The target was the DUF1488 domain-containing protein from Methylobacterium.

Target sequence: MPLERYTHGSPHYDAGTEGAIRFPMTDGQRVIACEITAEVLRDTFGEDGSDPLDEFLRHRAAIEAAASRAFDVGSFPNDLMELTTADFRGARPS

Starting antibody Fv, numbered sequentially along each chain: VH: QVQLLESGAELARPGASVKLSCKASGYTFASSYMQWVRQRPGQGLEWIGAIDPSDGETRYSQKFKGKATLTADTSSSTASMQLSSLASEDSAVYYCARDEFTIHYWGQGTSVTVSS VL: DIQMTQSPSSLSASLGGKVTITCKANQDIKDELAWYQHKPGKGPRLLIYYASKLHSGISSRFSGSGSGRDYSFSISNLEPEDAATYYCLQTSGEPLTFGGGTKLEIK

Modelled complex:
């Protein structure tokens, strides 16, 4: 099932992890706490010096697509997904 | 300072439509979802739906699909809700609320009264 | 839908006292619960989020606790300004749902 943007919790910095962006997504039954670090953003999209939240928003469609693909092939029993650069292999802009 | 200023009270006849507005200031409008909630007289709070102003994506409570239409205009930092085919049960106070990591700032509410 | 059962629906308490309000969900909501104060003519005011975290600028007389399906909210050392209606809100699943509210009167 593809993930969709959850109705609550706009993309925001995780309180416990400096530089990580949390963005909840849903398949209609579960809400998955997705996260992406500034380092993964930089390594994937190459935007040095940018504010991580601004960088996230510029690439949001690709990041959400990567989360949806990772959900389809992975297992997330704690409803937490930490994206890595590997999750963007073969990503297409939406 | 974050502020959400909602439009003024509406008096409408059954079958009409109204458009409520919510003007945001004190934060980056496009970076936070806007939630909409109502309270009917003598009742509790009900969630209507949400809009992401960055791209206009919306989600609605099933109860309000076809009743409410959410839009956002980033150039004016204004979120809007249109209520269509008004009936007496749509008489309520309608709130907008900013949602970041939590739903933490609310407008003052817009009263809608539907009467013959 | 996730149903939130809030209790009591109303209560009356004395200045300087303490009250406790509960919300029970019909499924695990994973601490995705907030508490709001609502006074007539104003928008709701966030007090507690993520079940137990005090929102910035809110008095430590307000507190929240609980986990899973069972959540509690307390106000200690009651003041006249605490007279209001209080609501819980779950954000764990769609539709977002509120508890039925608790009207607090101060004697």

All structures and binding outcomes described here came from computation rather than measurement.

The first candidate carried VH p.Ser31Gly + VH p.Asp99Trp + VL p.Ser92Pro. Both serines only grazed the target, whereas VH Asp99, in CDR-H3, hydrogen-bonded to target His8, Gly9 and Ser10. The combination was predicted to be very harmful, and no reliable complex emerged. A bulky tryptophan could have disrupted that polar network, although glycine and proline may also have changed their loops.

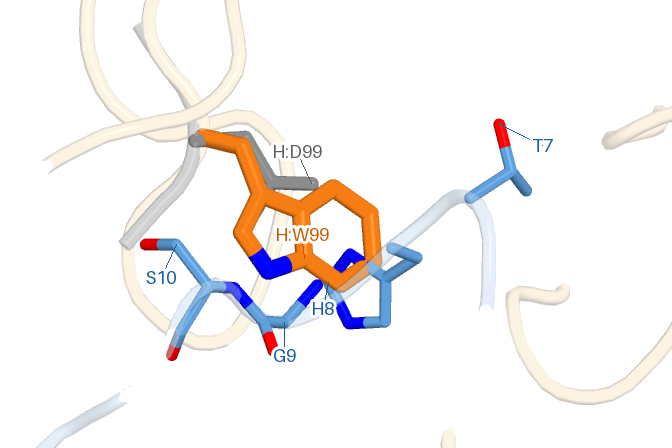
VH p.Asp99Trp is overlaid on the parent pose near target His8, Gly9 and Ser10, with the old side chain gray, the new one orange and target residues blue. Each close-up shows one of several predicted models, with close polar atoms joined by dashes; only those that persist from model to model count as bonds in the text.

Next, VH p.Glu100Tyr altered the neighbouring residue, whose backbone hydrogen-bonded to that of target Ser10. By the model, this candidate was less likely to bind, and its placement was uncertain. Tyrosine can make the same backbone bond, so its ring or the lost charge may have been responsible.

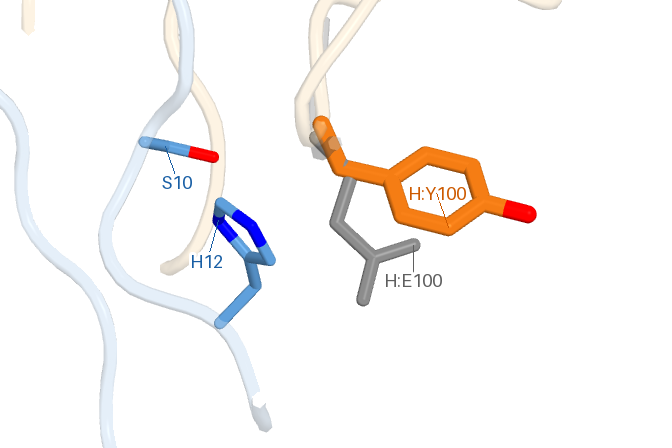
VH p.Glu100Tyr is overlaid on the parent pose beside target Ser10 and His12.

In CDR-H2, VH p.Ser54Tyr replaced a serine that scarcely reached target Arg5 and Arg60. The mutation was predicted to be helpful and entered the parent sequence. The tyrosine lay against Leu57 in a target helix and hydrogen-bonded to its backbone, suggesting that the longer side chain bridged a gap that serine could not.

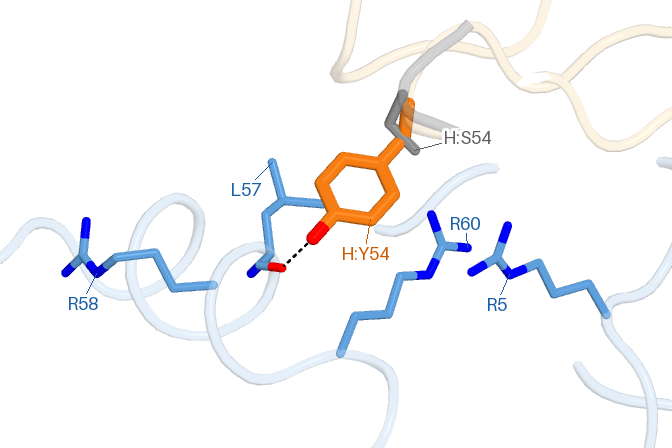
VH p.Ser54Tyr is shown with target Arg5, Leu57, Arg58 and Arg60.

VH p.Ser31Asp + VH p.Tyr33Arg + VH p.Asp55Glu followed. In CDR-H1, the Ser31 backbone had bonded to target Ser10, while Tyr33 bonded to target Tyr6 and covered Thr7 through Ser10. VH Asp55 had formed a salt bridge with target Arg5. The model rated binding much less likely and found no dependable pose. Placing arginine near the target's own arginines, at the cost of aromatic packing, was one plausible but unisolated cause.

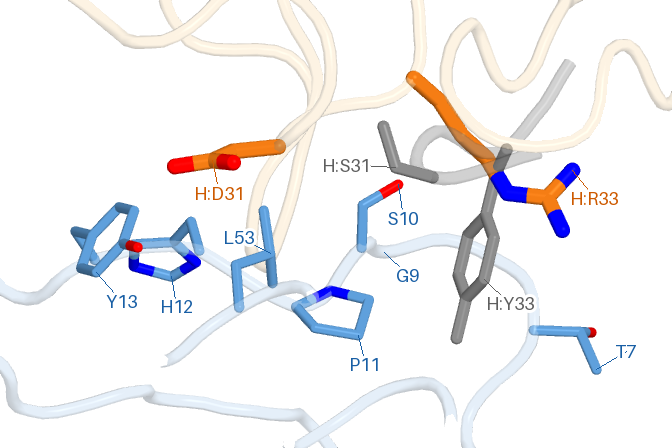
VH p.Tyr33Arg + VH p.Ser31Asp appear with target Thr7 and Gly9 through Tyr13.

VH p.Glu57Leu changed another CDR-H2 residue that was salt-bridged to target Arg5. This candidate was more likely to bind, by the model, and became the parent sequence. Leucine only brushed Arg5, and a backbone bond from VL Ser92 to target Tyr6 disappeared, so the contacts did not explain the gain. With VH Asp52 and Asp55 already engaging Arg5, the glutamate may have been dispensable.

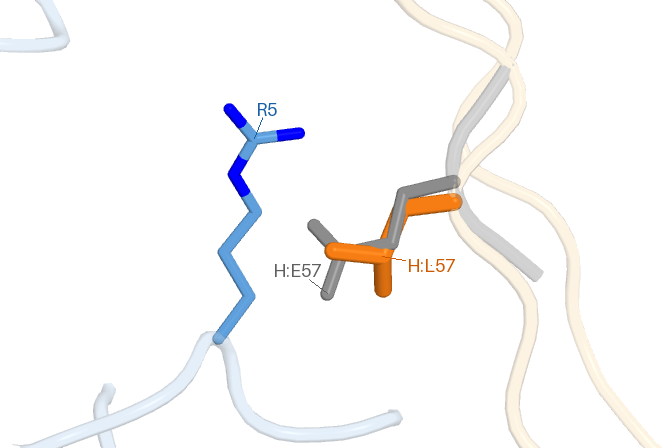
VH p.Glu57Leu is shown beside target Arg5.

In CDR-L3, VL p.Gly93Lys added a side chain where the backbone bonded to target Tyr6. It was predicted to be harmful. That bond survived and VH Tyr33 gained contacts, but VH Trp47 and VL Glu94 left target Thr7, and VH Ser31 released target Ser10. Accommodating lysine may have shifted the interface.

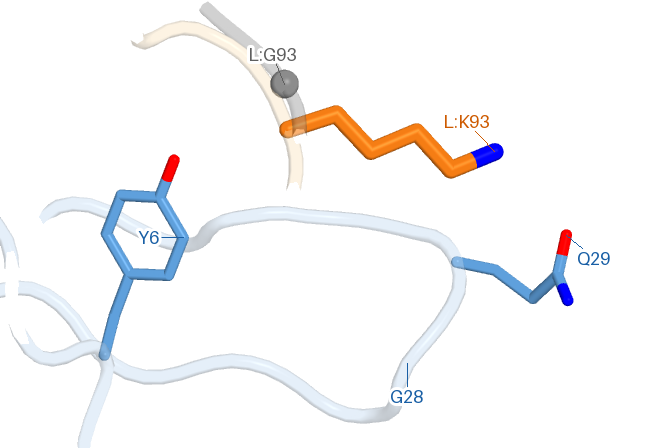
VL p.Gly93Lys is drawn with target Tyr6, Gly28 and Gln29.

The adjacent VL p.Ser92Arg replaced a serine lightly touching target Tyr6 and Val31. The model judged binding less likely. Arginine formed a salt bridge with target Asp79, but VL Lys30 lost its own, and VH Ser31 lost its bond to target Ser10. The new charge seemed to displace an existing partner rather than add one.

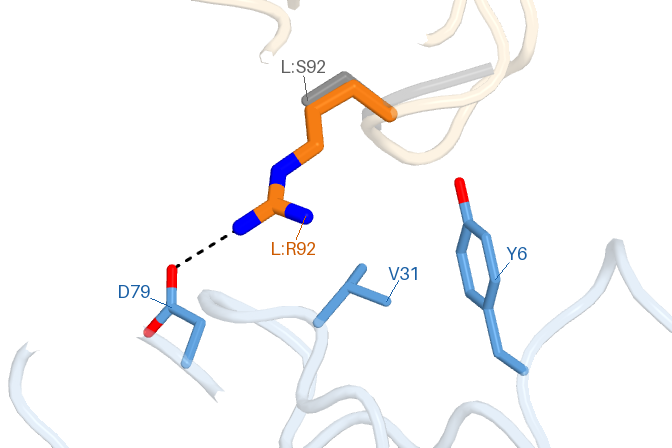
VL p.Ser92Arg appears with target Tyr6, Val31 and Asp79.

VH p.Phe101Leu exchanged the CDR-H3 ring that rested on target His12. The predicted effect was harmful. Leucine still met His12, and VH Tyr33 gained contacts with target Pro11 and Arg60, while VH Ser31 released target Ser10. In this background, a flat ring may have matched the histidine better.

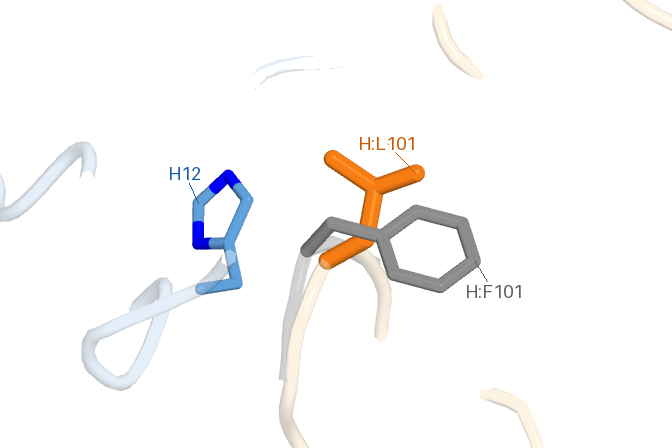
VH p.Phe101Leu is shown next to target His12.

Another candidate combined VH p.Asp52Tyr + VH p.Asp99Asn + VL p.Leu96Asn. The original residues had, respectively, bridged target Arg5 and Arg60, bonded to His8 through Ser10, and packed against Thr7. Binding was much less likely by the model, which produced no trustworthy complex. Removing both negative charges and a nonpolar contact offered several explanations that could not be separated.

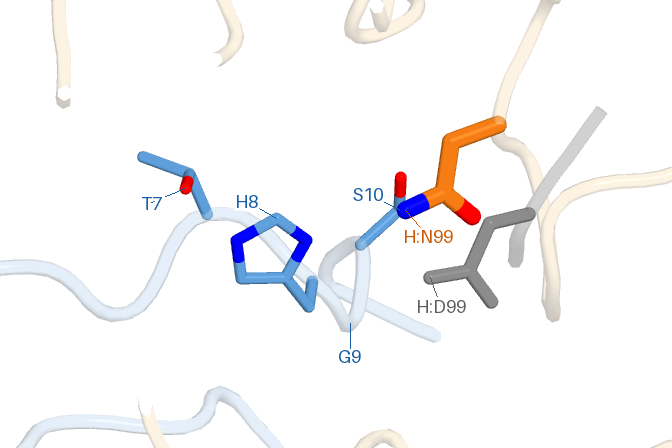
VH p.Asp99Asn is drawn with target Thr7 through Ser10.

VH p.Asp52Asn alone substituted a neutral amide for the carboxylate between target Arg5 and Arg60. It was predicted to be strongly harmful, leaving no reliable pose. Because asparagine is nearly the same size as aspartate, the charge itself probably mattered.

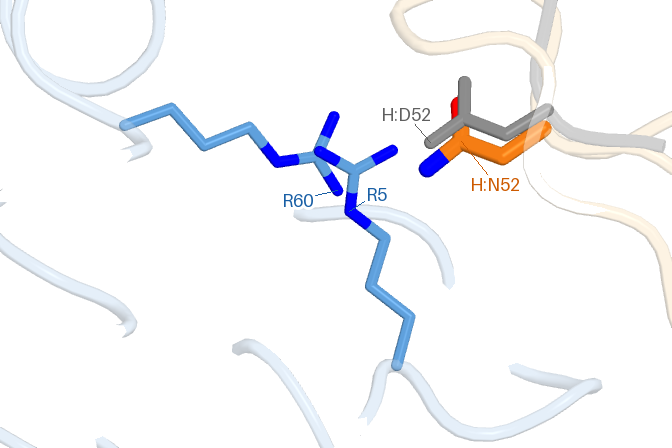
VH p.Asp52Asn is overlaid on the parent pose with target Arg5 and Arg60.

Nearby, VH p.Asp55Tyr replaced the other aspartate paired with target Arg5. The model found this candidate far less likely to bind and could not place it confidently. Unlike VH Glu57, this acid appeared important, although the added bulk could also have interfered.

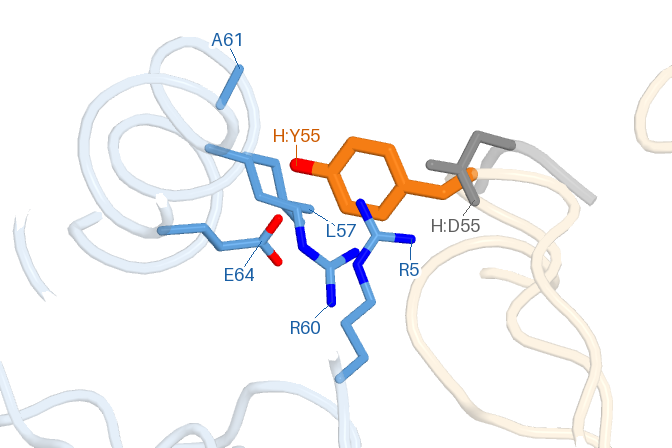
VH p.Asp55Tyr is overlaid on the parent pose near target Arg5, Leu57, Arg60 and Glu64.

VH p.Glu100Leu revisited the backbone partner of target Ser10, which by then also leaned on His12. The mutation was predicted to be harmful. The backbone bond remained and VH Tyr33 gained contacts, but this residue left His12, and packing around target Thr7 diminished. Together with the tyrosine result, this suggested that the glutamate side chain contributed.

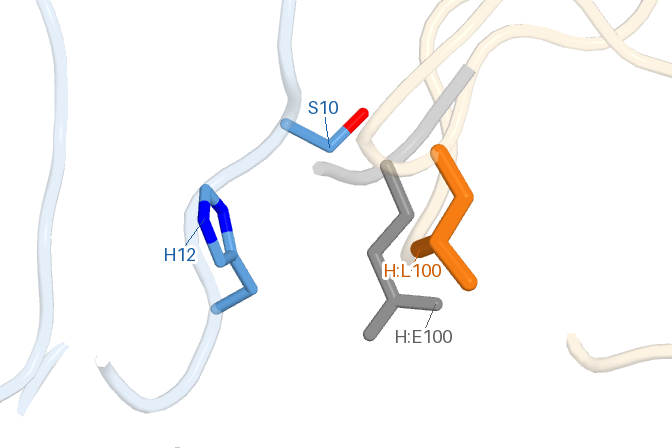
VH p.Glu100Leu appears beside target Ser10 and His12.

VH p.Phe101Leu + VL p.Ser92Arg + VL p.Leu96Val joined two earlier mutations to a shortening in CDR-L3. The old residues had, respectively, packed against target His12, grazed Tyr6 and Val31, and rested on Thr7. By the model, binding was more likely, and all three entered the parent sequence. VH Leu101 retained target His12, VL Arg92 bridged to Asp79, and VL Val96 met His8. Meanwhile, VH Tyr33 gave up target His8 and gained contacts with Ser10, Pro11 and Arg60. Since the first two mutations had been unfavorable separately, valine may have allowed a better joint fit, but it was never tested alone.

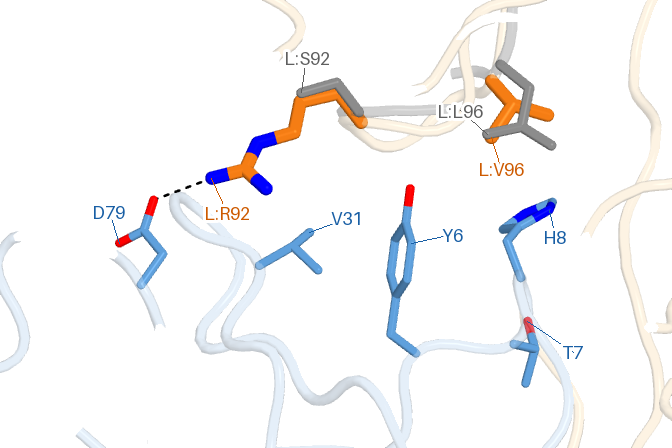
VL p.Leu96Val + VL p.Ser92Arg are shown with target Tyr6, Thr7, His8 and Asp79.

In CDR-H1, VH p.Ser32Lys lengthened a residue in marginal contact with target Ser10. It was predicted to be harmful. Lysine merely skimmed target Ser10 and Pro11, perhaps introducing a charge with nothing to balance it.

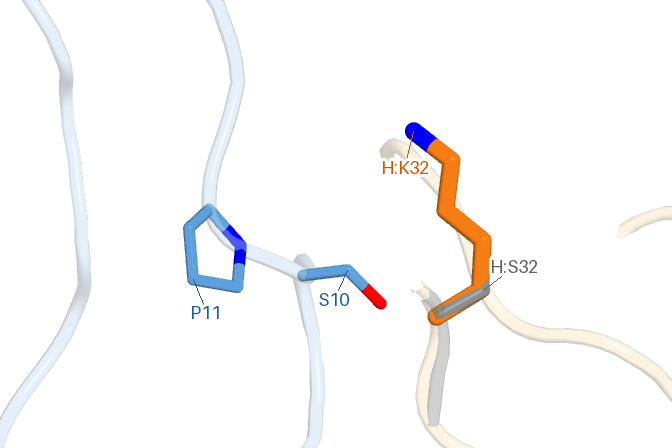
VH p.Ser32Lys is drawn near target Ser10 and Pro11.

VH p.Tyr54His + VH p.Leu57Tyr + VH p.Asp99His altered residues contacting, respectively, target Leu57, Arg5 and His8 through Ser10. The model rated the candidate much less likely to bind, with no convincing pose. Every replacement of VH Asp99 had thus accompanied a large predicted loss, though always alongside other mutations.

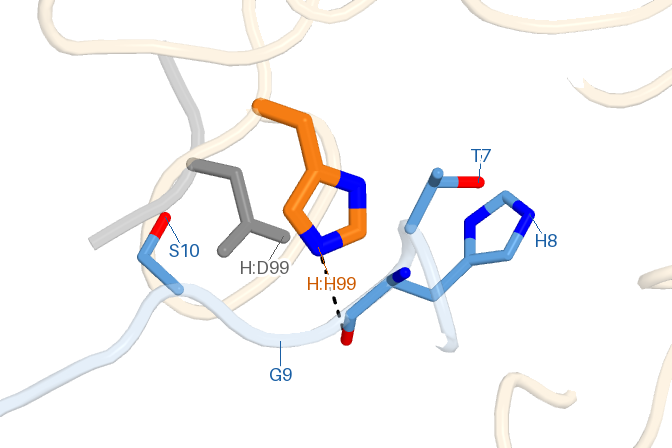
VH p.Asp99His appears with target Thr7 through Ser10.

In VH p.Ser32Lys + VH p.His104Asp + VL p.His55Gln, the serine had grazed target Ser10, while the histidines, in CDR-H3 and CDR-L2, had no persistent target contact. The combination was predicted to be helpful and was retained. Lysine still only brushed Ser10, the other two made no lasting contact, and VH Asp99 lost some bonding to Ser10, so the contacts did not explain the improvement. As lysine alone had been unfavorable, its companions may have adjusted charge balance or loop shape within the antibody.

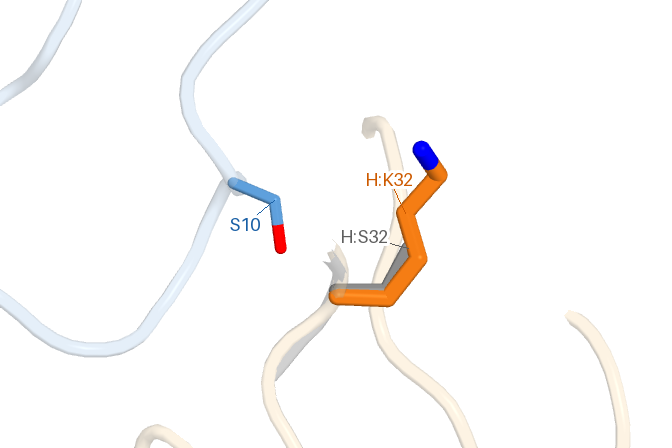
VH p.Ser32Lys is shown beside target Ser10.

This candidate was the best overall and, by the model, far more likely to bind than the starting antibody, with a confidently predicted interface. It carried VH p.Ser32Lys + VH p.Ser54Tyr + VH p.Glu57Leu + VH p.Phe101Leu + VH p.His104Asp + VL p.His55Gln + VL p.Ser92Arg + VL p.Leu96Val.

Final sequence: VH: QVQLLESGAELARPGASVKLSCKASGYTFASKYMQWVRQRPGQGLEWIGAIDPYDGLTRYSQKFKGKATLTADTSSSTASMQLSSLASEDSAVYYCARDELTIDYWGQGTSVTVSS VL: DIQMTQSPSSLSASLGGKVTITCKANQDIKDELAWYQHKPGKGPRLLIYYASKLQSGISSRFSGSGSGRDYSFSISNLEPEDAATYYCLQTRGEPVTFGGGTKLEIK

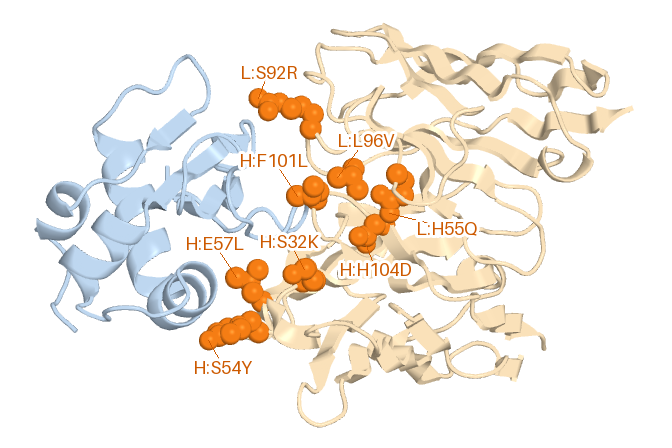
The final complex shows the target in pale blue, the antibody in pale orange and the mutated side chains as orange spheres.

Overall, the predictions favored a binder that gripped the target loop from Glu4 to His12 and reached the nearby helix. Target Arg5 and Arg60 called for aspartate at VH 52, supported at Arg5 by VH Asp55, while tyrosine suited VH 54 and leucine was preferred over glutamate at VH 57. VH Tyr33 supplied aromatic packing along the loop, and VH Gln35, Arg59, Asp99 and Glu100 supplied polar contacts, as did the backbones of VL Thr91 and Gly93. VH Leu101, VL Arg92 and VL Val96 were favored as a set, as were VH Lys32, VH Asp104 and VL Gln55. The predictions argued against replacing the acids at VH 52, 55 or 100, placing lysine at VL 93, or assuming that members of those sets would help singly. Less directly, they also discouraged disturbing VH Tyr33 or Asp99.